The target is a CBS domain-containing protein.

Target sequence: MIPVKEVMTRNVITFREDTPVDEIATTLASKRITGAPVIGSDGHVTGIVSEVDVFSKKGKVARDIMSSHVITVSEDTGIDEAARLLIGERIRRVPVIKNGKMVGLLSRSDVLDFFASTRWTCNICGRWERGLEMPERCHSCSSTDIRLERADPGH

Starting minibinder sequence: MTIEEEIEEIGDDPEDVRALLKRVLKEYPGISRDDAEIIMQLFGEDELDPRERKAAVDFIRNLARRAQ

Here is the predicted structure of the unmutated complex.
């Protein structure tokens, strides 16, 4: 099981509840992101604001336009479980929490990037496959001696 | 037409990229069927944002190279 803390985005752009909508729009554009968490004065996640919210909702500050029902996961949640949560709740991103505070953000692209950059390699025969979880056995030689390799994604 | 030729032809259209991603996941034999299903459902019917589109294109190109 691979926990989300291994794959999540850590340096997350966030807004305060009183961040002006114009500033939100500018930041999303300049940072080339489509949404970000809103953090309350106590450091907890209170919402998520997106480009769609900026363009489709009326308001002066983040609190006025954000989605306030925020689904989160713990940093120890498995990436396969987190992916199923994104699917089931039909959301694009989920804040990752440790001790009540946000420590990262997991997005659909983070899951795909993980899937693309990893290999489950058999230590006996050297064959490999991609997957969100370790296979029970190598499909070529039936060994259970399998390791996770992370290929450089070619950034 | 090869997958490499298809990815070059579809350009930036998010819907075309999403459709190609799903087809590649269905047809590529080196992927666990459970994991292919998760990835296909993850991107569902939603429009891809620019970051998601880039991740999908990179993934498709990576698979096309390794399938050869």
């Amino acid at each position: 099981m691979i926990p989300v803390k291994e794959v999540m985005t850590r340096n997350v752009i966030t807004f305060r509840e009183d961040t002006p909508v114009d500033e939100i729009a500018t930041t999303l554009a300049s940072k080339r992101i489509t949404g970000a968490p809103v953090i309350g004065s106590d450091g907890h996640v209170t919402g998520i604001v997106s480009e769609v919210d900026v363009f489709s909702k009326k308001g002066k500050v983040a609190r006025d336009i954000m989605s306030s029902h925020v689904i989160t996961v713990s940093e120890d949640t498995g990436i396969d479980e987190a992916a199923r949560l994104l699917i089931g709740e039909r959301i694009r991103r989920v804040p990752v929490i440790k001790n009540g505070k946000m420590v990262g953000l997991l997005s659909r692209s983070d899951v795909l990037d993980f899937f693309a950059s990893t290999r489950w390699t058999c230590n006996i025969c050297g064959r490999w496959e991609r997957g969100l979880e370790m296979p029970e056995r190598c499909h070529s030689c039936s060994s259970t001696d399998i390791r996770l390799e992370r290929a450089d994604p070619g950034h | 037409m090869t997958i490499e030729e298809e990815i070059e032809e579809i350009g930036d259209d998010p819907e075309d990229v999403r459709a190609l991603l799903k087809r590649v996941l269905k047809e590529y034999p080196g992927i666990s069927r459970d994991d292919a299903e998760i990835i296909m459902q993850l991107f569902g019917e939603d429009e891809l944002d620019p970051r998601e589109r880039k991740a999908a294109v990179d993934f498709i190109r990576n698979l096309a190279r390794r399938a050869q």

All structures and effects described here were computed from predicted binding interfaces, not measured.

## Variant 1: E52D

The binder substitution E52D, in helix 4, was predicted to strengthen binding. The shorter aspartate kept the salt bridges to target R92 and R108, while the binder shifted. Its I39 and L63 gained contact with target L112 and A116, respectively, although its D46 lost a salt bridge to target R108. The benefit may have come from this repacking. This variant became the current lead.

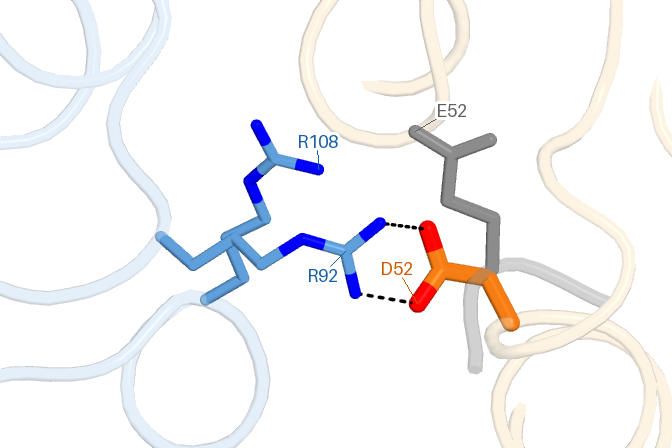
E52D beside target R92 and R108, with the old side chain gray, the new one orange and target residues blue. Throughout, dashed lines are the polar contacts of just the one model drawn; the description keeps to bonds found in a majority of the models.

## Variant 2: P29R, D35N, Q41E, R66D

Predicted affinity was lower with P29R, D35N, Q41E and R66D. In a shifted pose, binder D66 formed salt bridges with target R119 and R130 but gave up the arginine's contacts with target S117 and A151–P153. Binder R29 lost the proline's contact with target W128, while binder N35 gained a hydrogen bond to the target L132 backbone. The new polar interactions apparently did not offset the losses.

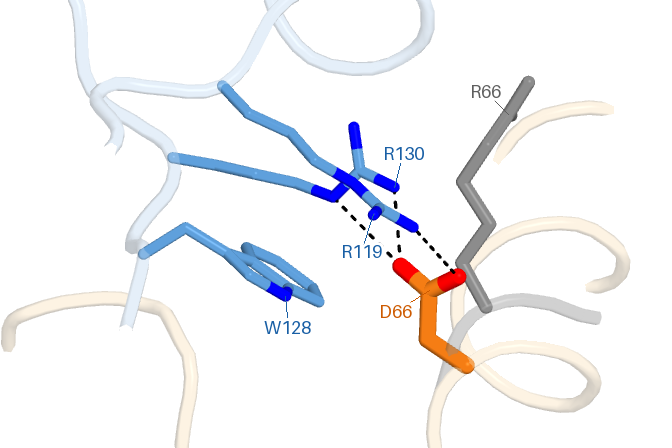
R66D with target R119, W128 and R130.

## Variant 3: L63V

L63V, in helix 4, was expected to reduce affinity greatly. The leucine had rested against target A116 and R130, whereas valine only grazed the latter, and the binder moved. Valine is shorter and less favorable in helices, so either reach or helix geometry could have mattered.

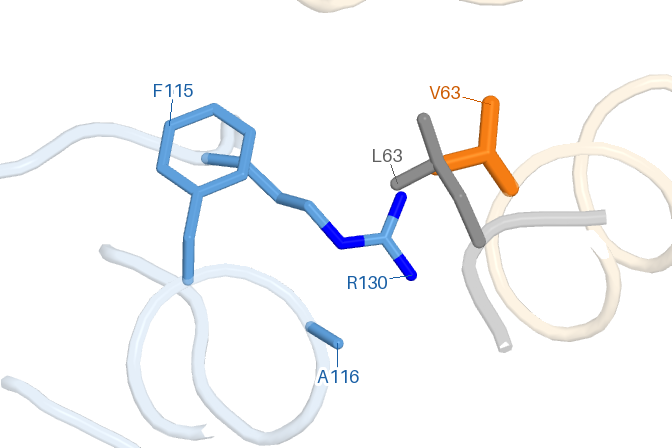
L63V with target F115, A116 and R130.

## Variant 4: G30S, D35A, L42Q, R66A

Together, G30S, D35A, L42Q and R66A were predicted to weaken binding sharply. The binder could no longer be placed reliably. Its L42 had nestled among target L86, I87, R108 and V111, a largely hydrophobic site that probably suits glutamine poorly. The alanines also removed side chains that had touched the target, so the cause could not be isolated.

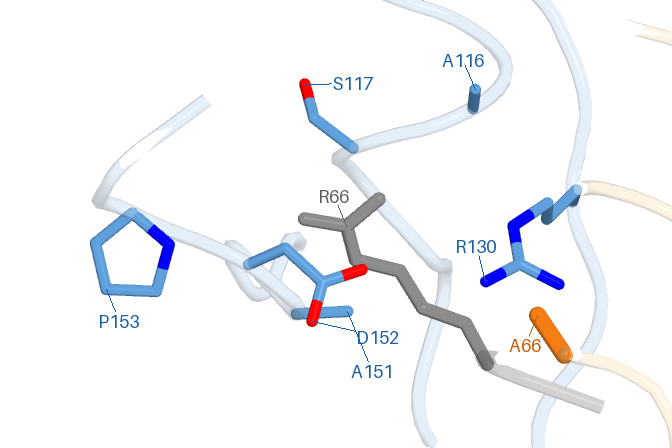
R66A with target A116, S117, R130 and A151–P153.

## Variant 5: R66Y

With R66Y in helix 4, predicted affinity was higher. Tyrosine lay against target A116, S117, A151 and P153, and its backbone kept the hydrogen bond to target R130. The ring plausibly fitted these small residues well while removing a positive charge near target arginines. The current lead now carried E52D and R66Y.

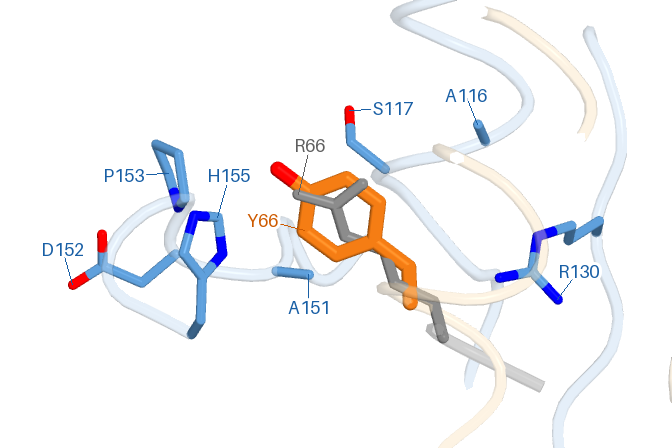
R66Y with target A116, S117, R130, A151–P153 and H155.

## Variant 6: E47A

E47A left predicted affinity essentially unchanged. Neither glutamate nor alanine at this binder loop position made a lasting target contact, consistent with a side chain that contributed little in this pose. The substitution was not kept.

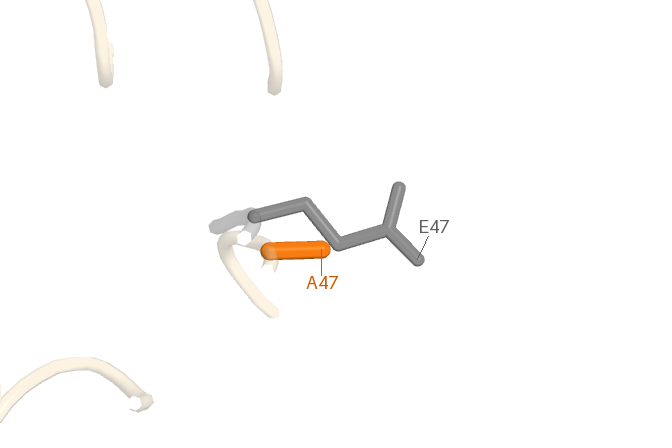
E47A, with no target residue near enough to draw.

## Variant 7: I39V, L42E, D52S, Y66Q

The combination of I39V, L42E, D52S and Y66Q was expected to reduce affinity severely. No dependable model of the complex emerged. Judging from the current lead, L42E put a charge beside hydrophobic target L86 and I87, D52S removed the acid paired with target R92 and R108, and Y66Q removed a well-packed ring. Any of these could have contributed.

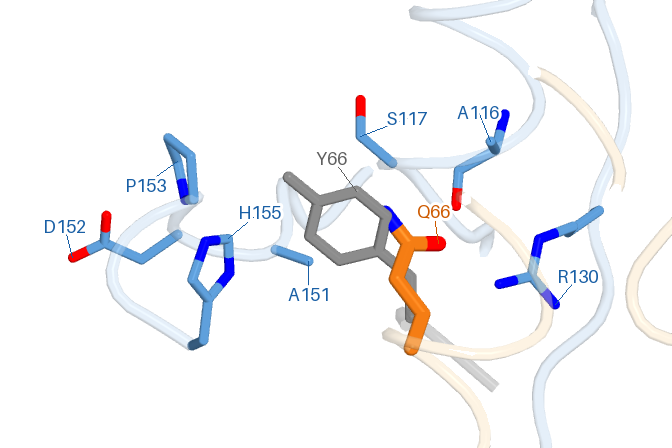
Y66Q laid onto the earlier pose, with target A116, S117, R130 and A151–P153.

## Variant 8: D35E, I39V, L42I, N62F

Predicted affinity was far lower for D35E, I39V, L42I and N62F. The binder's placement became uncertain, leaving only the old contacts as clues. Binder I39 had touched target L112 and F115, and binder L42 had touched target L86 and I87, so even modest changes of shape may have spoiled the fit. N62F also removed an amide that had hydrogen-bonded to target D113.

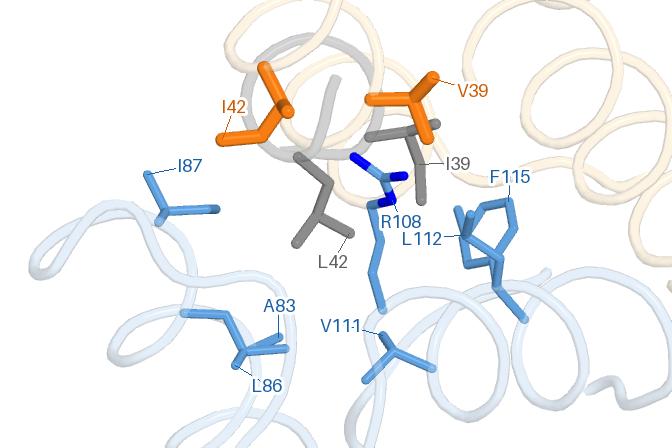
L42I and I39V laid onto the earlier pose, with target L86, I87, R108, L112 and F115.

## Variant 9: Q41R, L63F, R65Q, Q68L

A variant carrying Q41R, L63F, R65Q and Q68L was predicted to bind much more weakly. Binder L63 had contacted target F115, A116 and R130, but phenylalanine retained only the last. Binder Q65 lost the arginine's contact with target H155, whereas binder R41 still met target I87. The losses along helix 4 offered a plausible explanation.

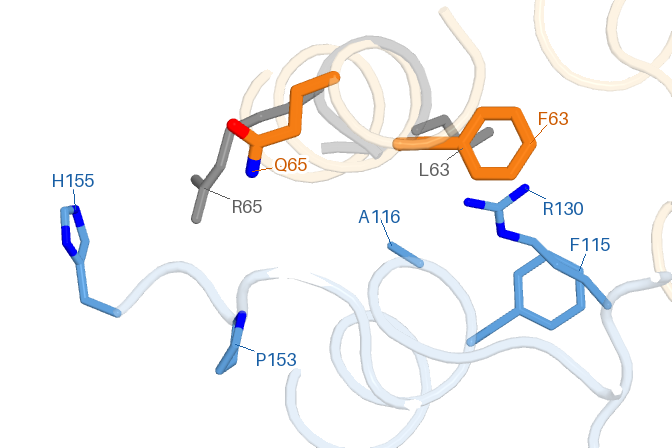
L63F and R65Q with target F115, A116, R130, P153 and H155.

## Variant 10: E45F

The loop substitution E45F was expected to reduce affinity. Neither side chain engaged the target steadily, but binder D52 lost its salt bridge to target R108, and binder F43 lost contact with the same arginine. The effect was probably indirect, or reflected the removal of negative charge near a basic patch.

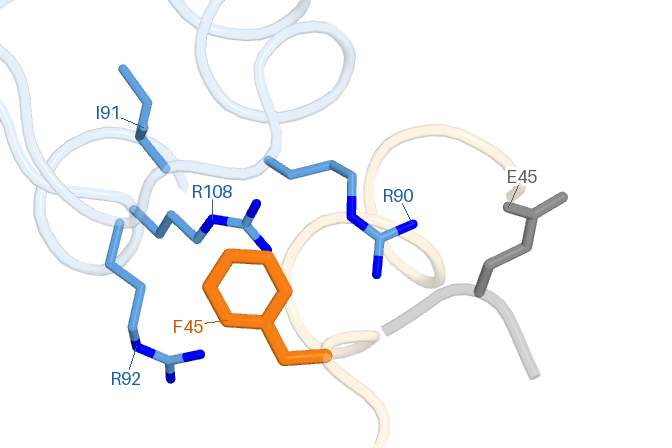
E45F with target R90, I91, R92 and R108.

## Variant 11: P29K, F59H, Y66D, A67E

P29K, F59H, Y66D and A67E gave much lower predicted affinity. Binder F59 had spanned target L112, F115 and A116, while the more polar histidine reached only F115. As the pose shifted, binder D66 traded the tyrosine's contacts for target W128, which binder position 29 no longer touched. Reduced aromatic packing was a likely contributor.

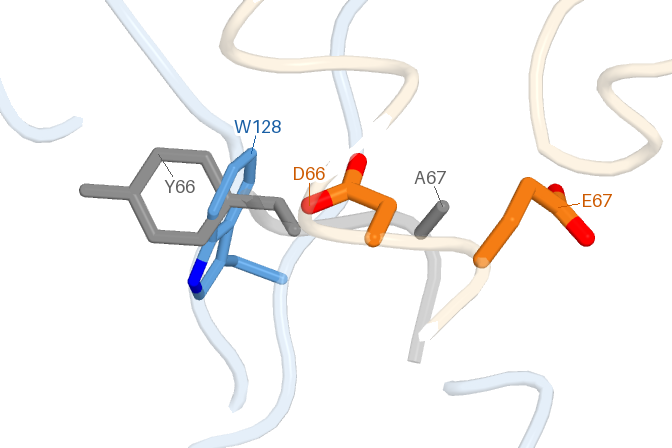
Y66D and A67E with target W128.

## Variant 12: Q41A, L42I, F43G, L63F

Binding was predicted to weaken greatly with Q41A, L42I, F43G and L63F. No trustworthy arrangement of the complex was found. Binder residues 41–43 had covered target L86, I87, R108 and L112, and all were altered at once. Glycine both removed an aromatic side chain and may have loosened the end of helix 3.

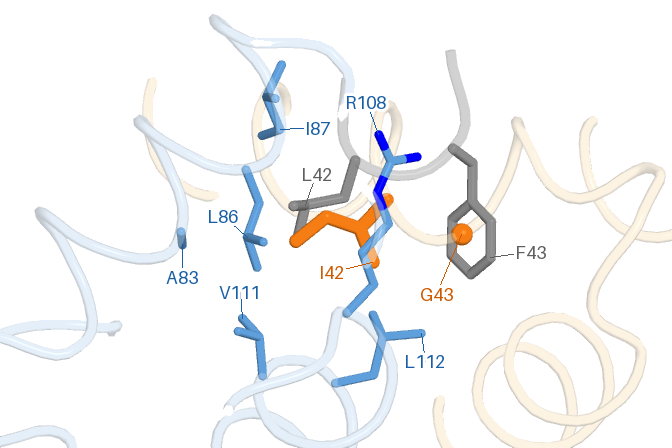
L42I and F43G with target L86, I87, R108, V111 and L112.

## Variant 13: I39V, R51E, D52E, N62S

Introducing I39V, R51E, D52E and N62S was expected to reduce affinity substantially. Binder V39 and E52 kept their partners, but the pose shifted, and binder L63 and Y66 both left target A116. Binder E51 hydrogen-bonded to target S109 yet sat near the like charge of target D110. That repulsion and the reversal of E52D may both have been costly.

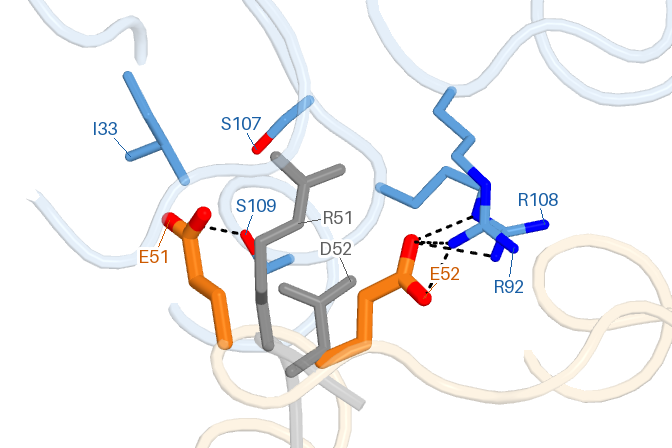
D52E and R51E with target I33, R92 and S107–S109.

## Variant 14: F43K

Predicted affinity was lower after F43K in helix 3. Phenylalanine had lain against target R108 and L112, and lysine kept only the leucine contact. Binder D49 and D52 also lost salt bridges to target R92 and R108, respectively. An aromatic ring can pack favorably against arginine, whereas a positive side chain was probably repelled.

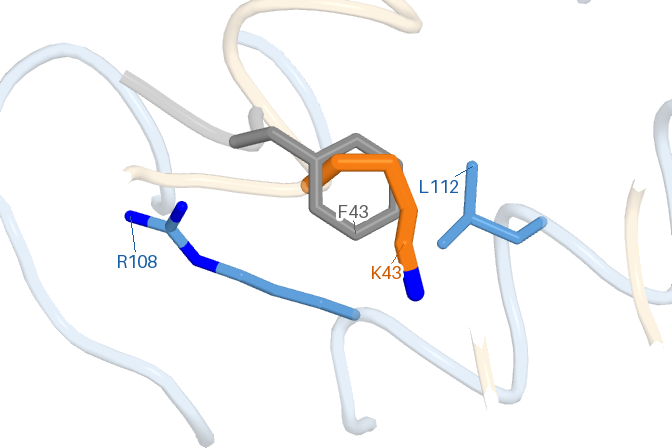
F43K with target R108 and L112.

## Variant 15: F43R

At the same position, F43R was predicted to weaken binding sharply. Arginine likewise touched target L112 but not R108, and binder L42 lost contact with target L86. This reinforced the inference that positive charge is unwelcome here, though the contacts did not clearly explain why arginine fared worse than lysine.

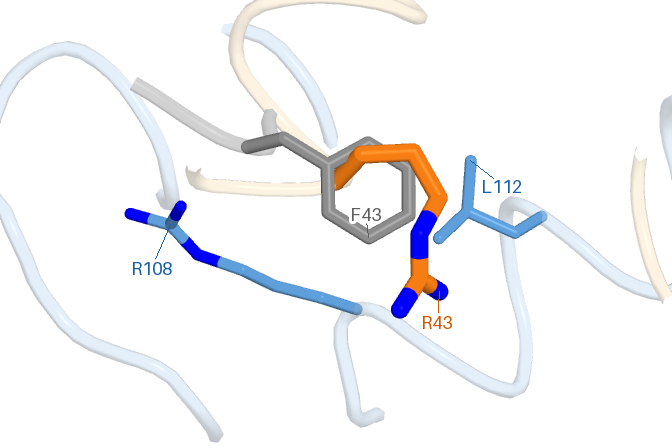
F43R with target R108 and L112.

## Variant 16: A67D

A67D, at the end of helix 4, was expected to reduce affinity. Alanine had only brushed target R130, and aspartate made similarly marginal contact with target R119 and R130, without a salt bridge. The contacts did not explain the result.

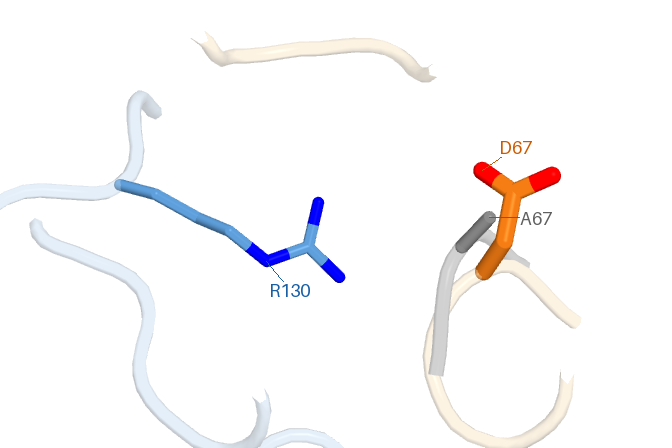
A67D with target R130.

## Variant 17: D35N, D46G, D58Y, Y66D

Together, D35N, D46G, D58Y and Y66D were expected to enhance affinity. Binder position 58, previously without a stable contact, now placed a tyrosine against target A116 and P153, a surface that binder Y66 had covered. Binder D66 met target W128 and formed a salt bridge with target R130. In helix 3, binder N35 added a hydrogen bond to the target L132 backbone.

The pose shifted, with binder G46 only skimming target R92. That arginine lost its salt bridges to binder D49 and D52 but gained a hydrogen bond to the binder E47 backbone.

Aspartate at position 66 had accompanied lower predicted affinity in variants 2 and 11. Here Y58 may have compensated by taking over the aromatic role, although no variant tested it alone. This became the current lead, with E52D retained.

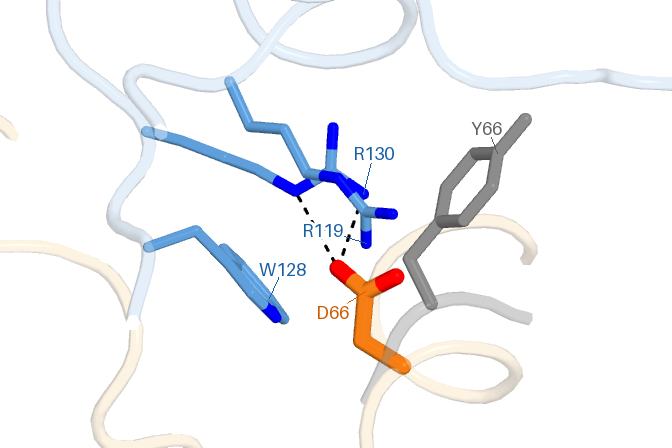
Y66D with target R119, W128 and R130.

## Variant 18: E47K

With E47K, predicted affinity was far lower. In the current lead, the backbone of binder E47 hydrogen-bonded to target R92 and R108, but with lysine those bonds disappeared. The positive charge may have pushed the loop away from the arginines. The tolerated E47A had introduced no positive charge and was made when this position was not engaged.

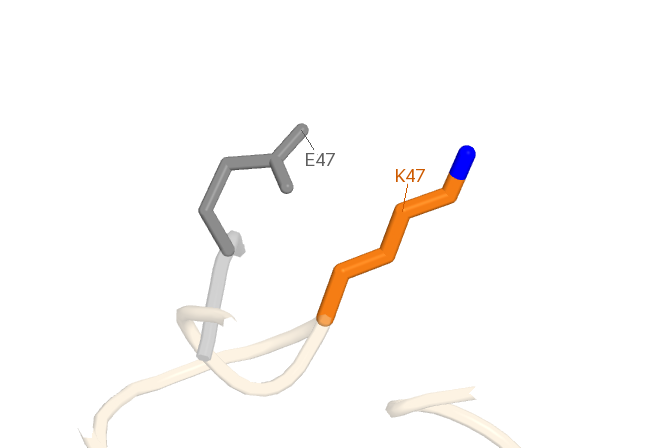
E47K, with no target residue near enough to draw.

## Variant 19: I38F, Q41M, E45P, L63M

I38F, Q41M, E45P and L63M were jointly predicted to weaken binding greatly. Binder F38 kept the isoleucine's contacts and added target A83, R84 and F115. However, binder L42 lost target L86, and binder F43 and E47 lost their interactions with target R108. The larger ring or the loop proline may have disturbed these neighbors, outweighing the added packing.

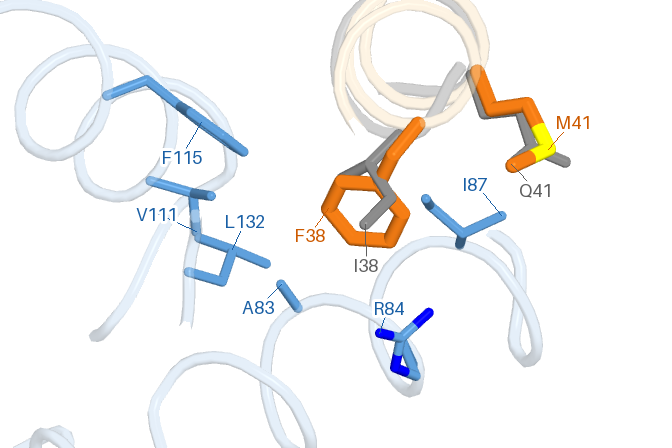
I38F and Q41M with target A83, R84, I87, V111, F115 and L132.

## What the predictions favor

The best design was variant 17, which differed from the start by D35N, D46G, E52D, D58Y and R66D. Its interface was modelled confidently, and its predicted affinity was far higher than that of the starting design.

Final sequence: MTIEEEIEEIGDDPEDVRALLKRVLKEYPGISRDNAEIIMQLFGEGELDPRDRKAAVYFIRNLARDAQ

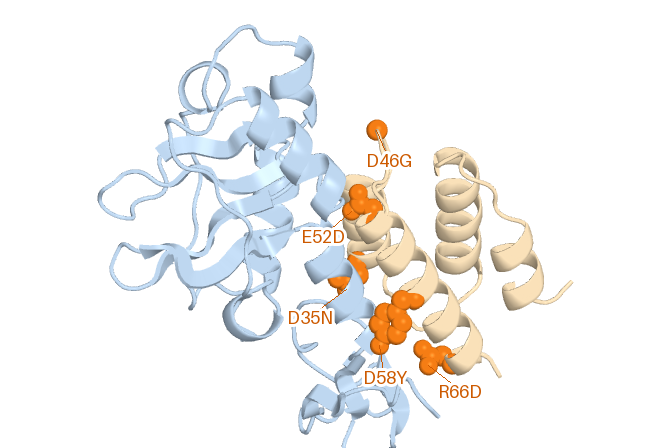
The final complex, with the target pale blue, the binder pale orange and side chains that differ from the start as orange spheres.

The predictions favor a hydrophobic core in which binder I39, L42, F43 and F59 cover target L86, I87, V111, L112, F115 and A116. They also favor a tyrosine against target A116 and P153, supplied from binder position 58 or 66. Leucine appears preferable at binder position 63.

Around this core, the preferred design pairs acids with target arginines: binder D52 with target R108 and, when binder Y58 is present, binder D66 with target R130. Binder R51 pairs with target D110 and D113, binder N35 bonds to the target L132 backbone, and the binder E47 backbone engages target R92 and R108.

The predictions argue against positive charge at binder positions 43 and 47, and against E45F, L63V and A67D. Replacing binder L42 or F59 also looks unfavorable, although that evidence comes only from combined substitutions.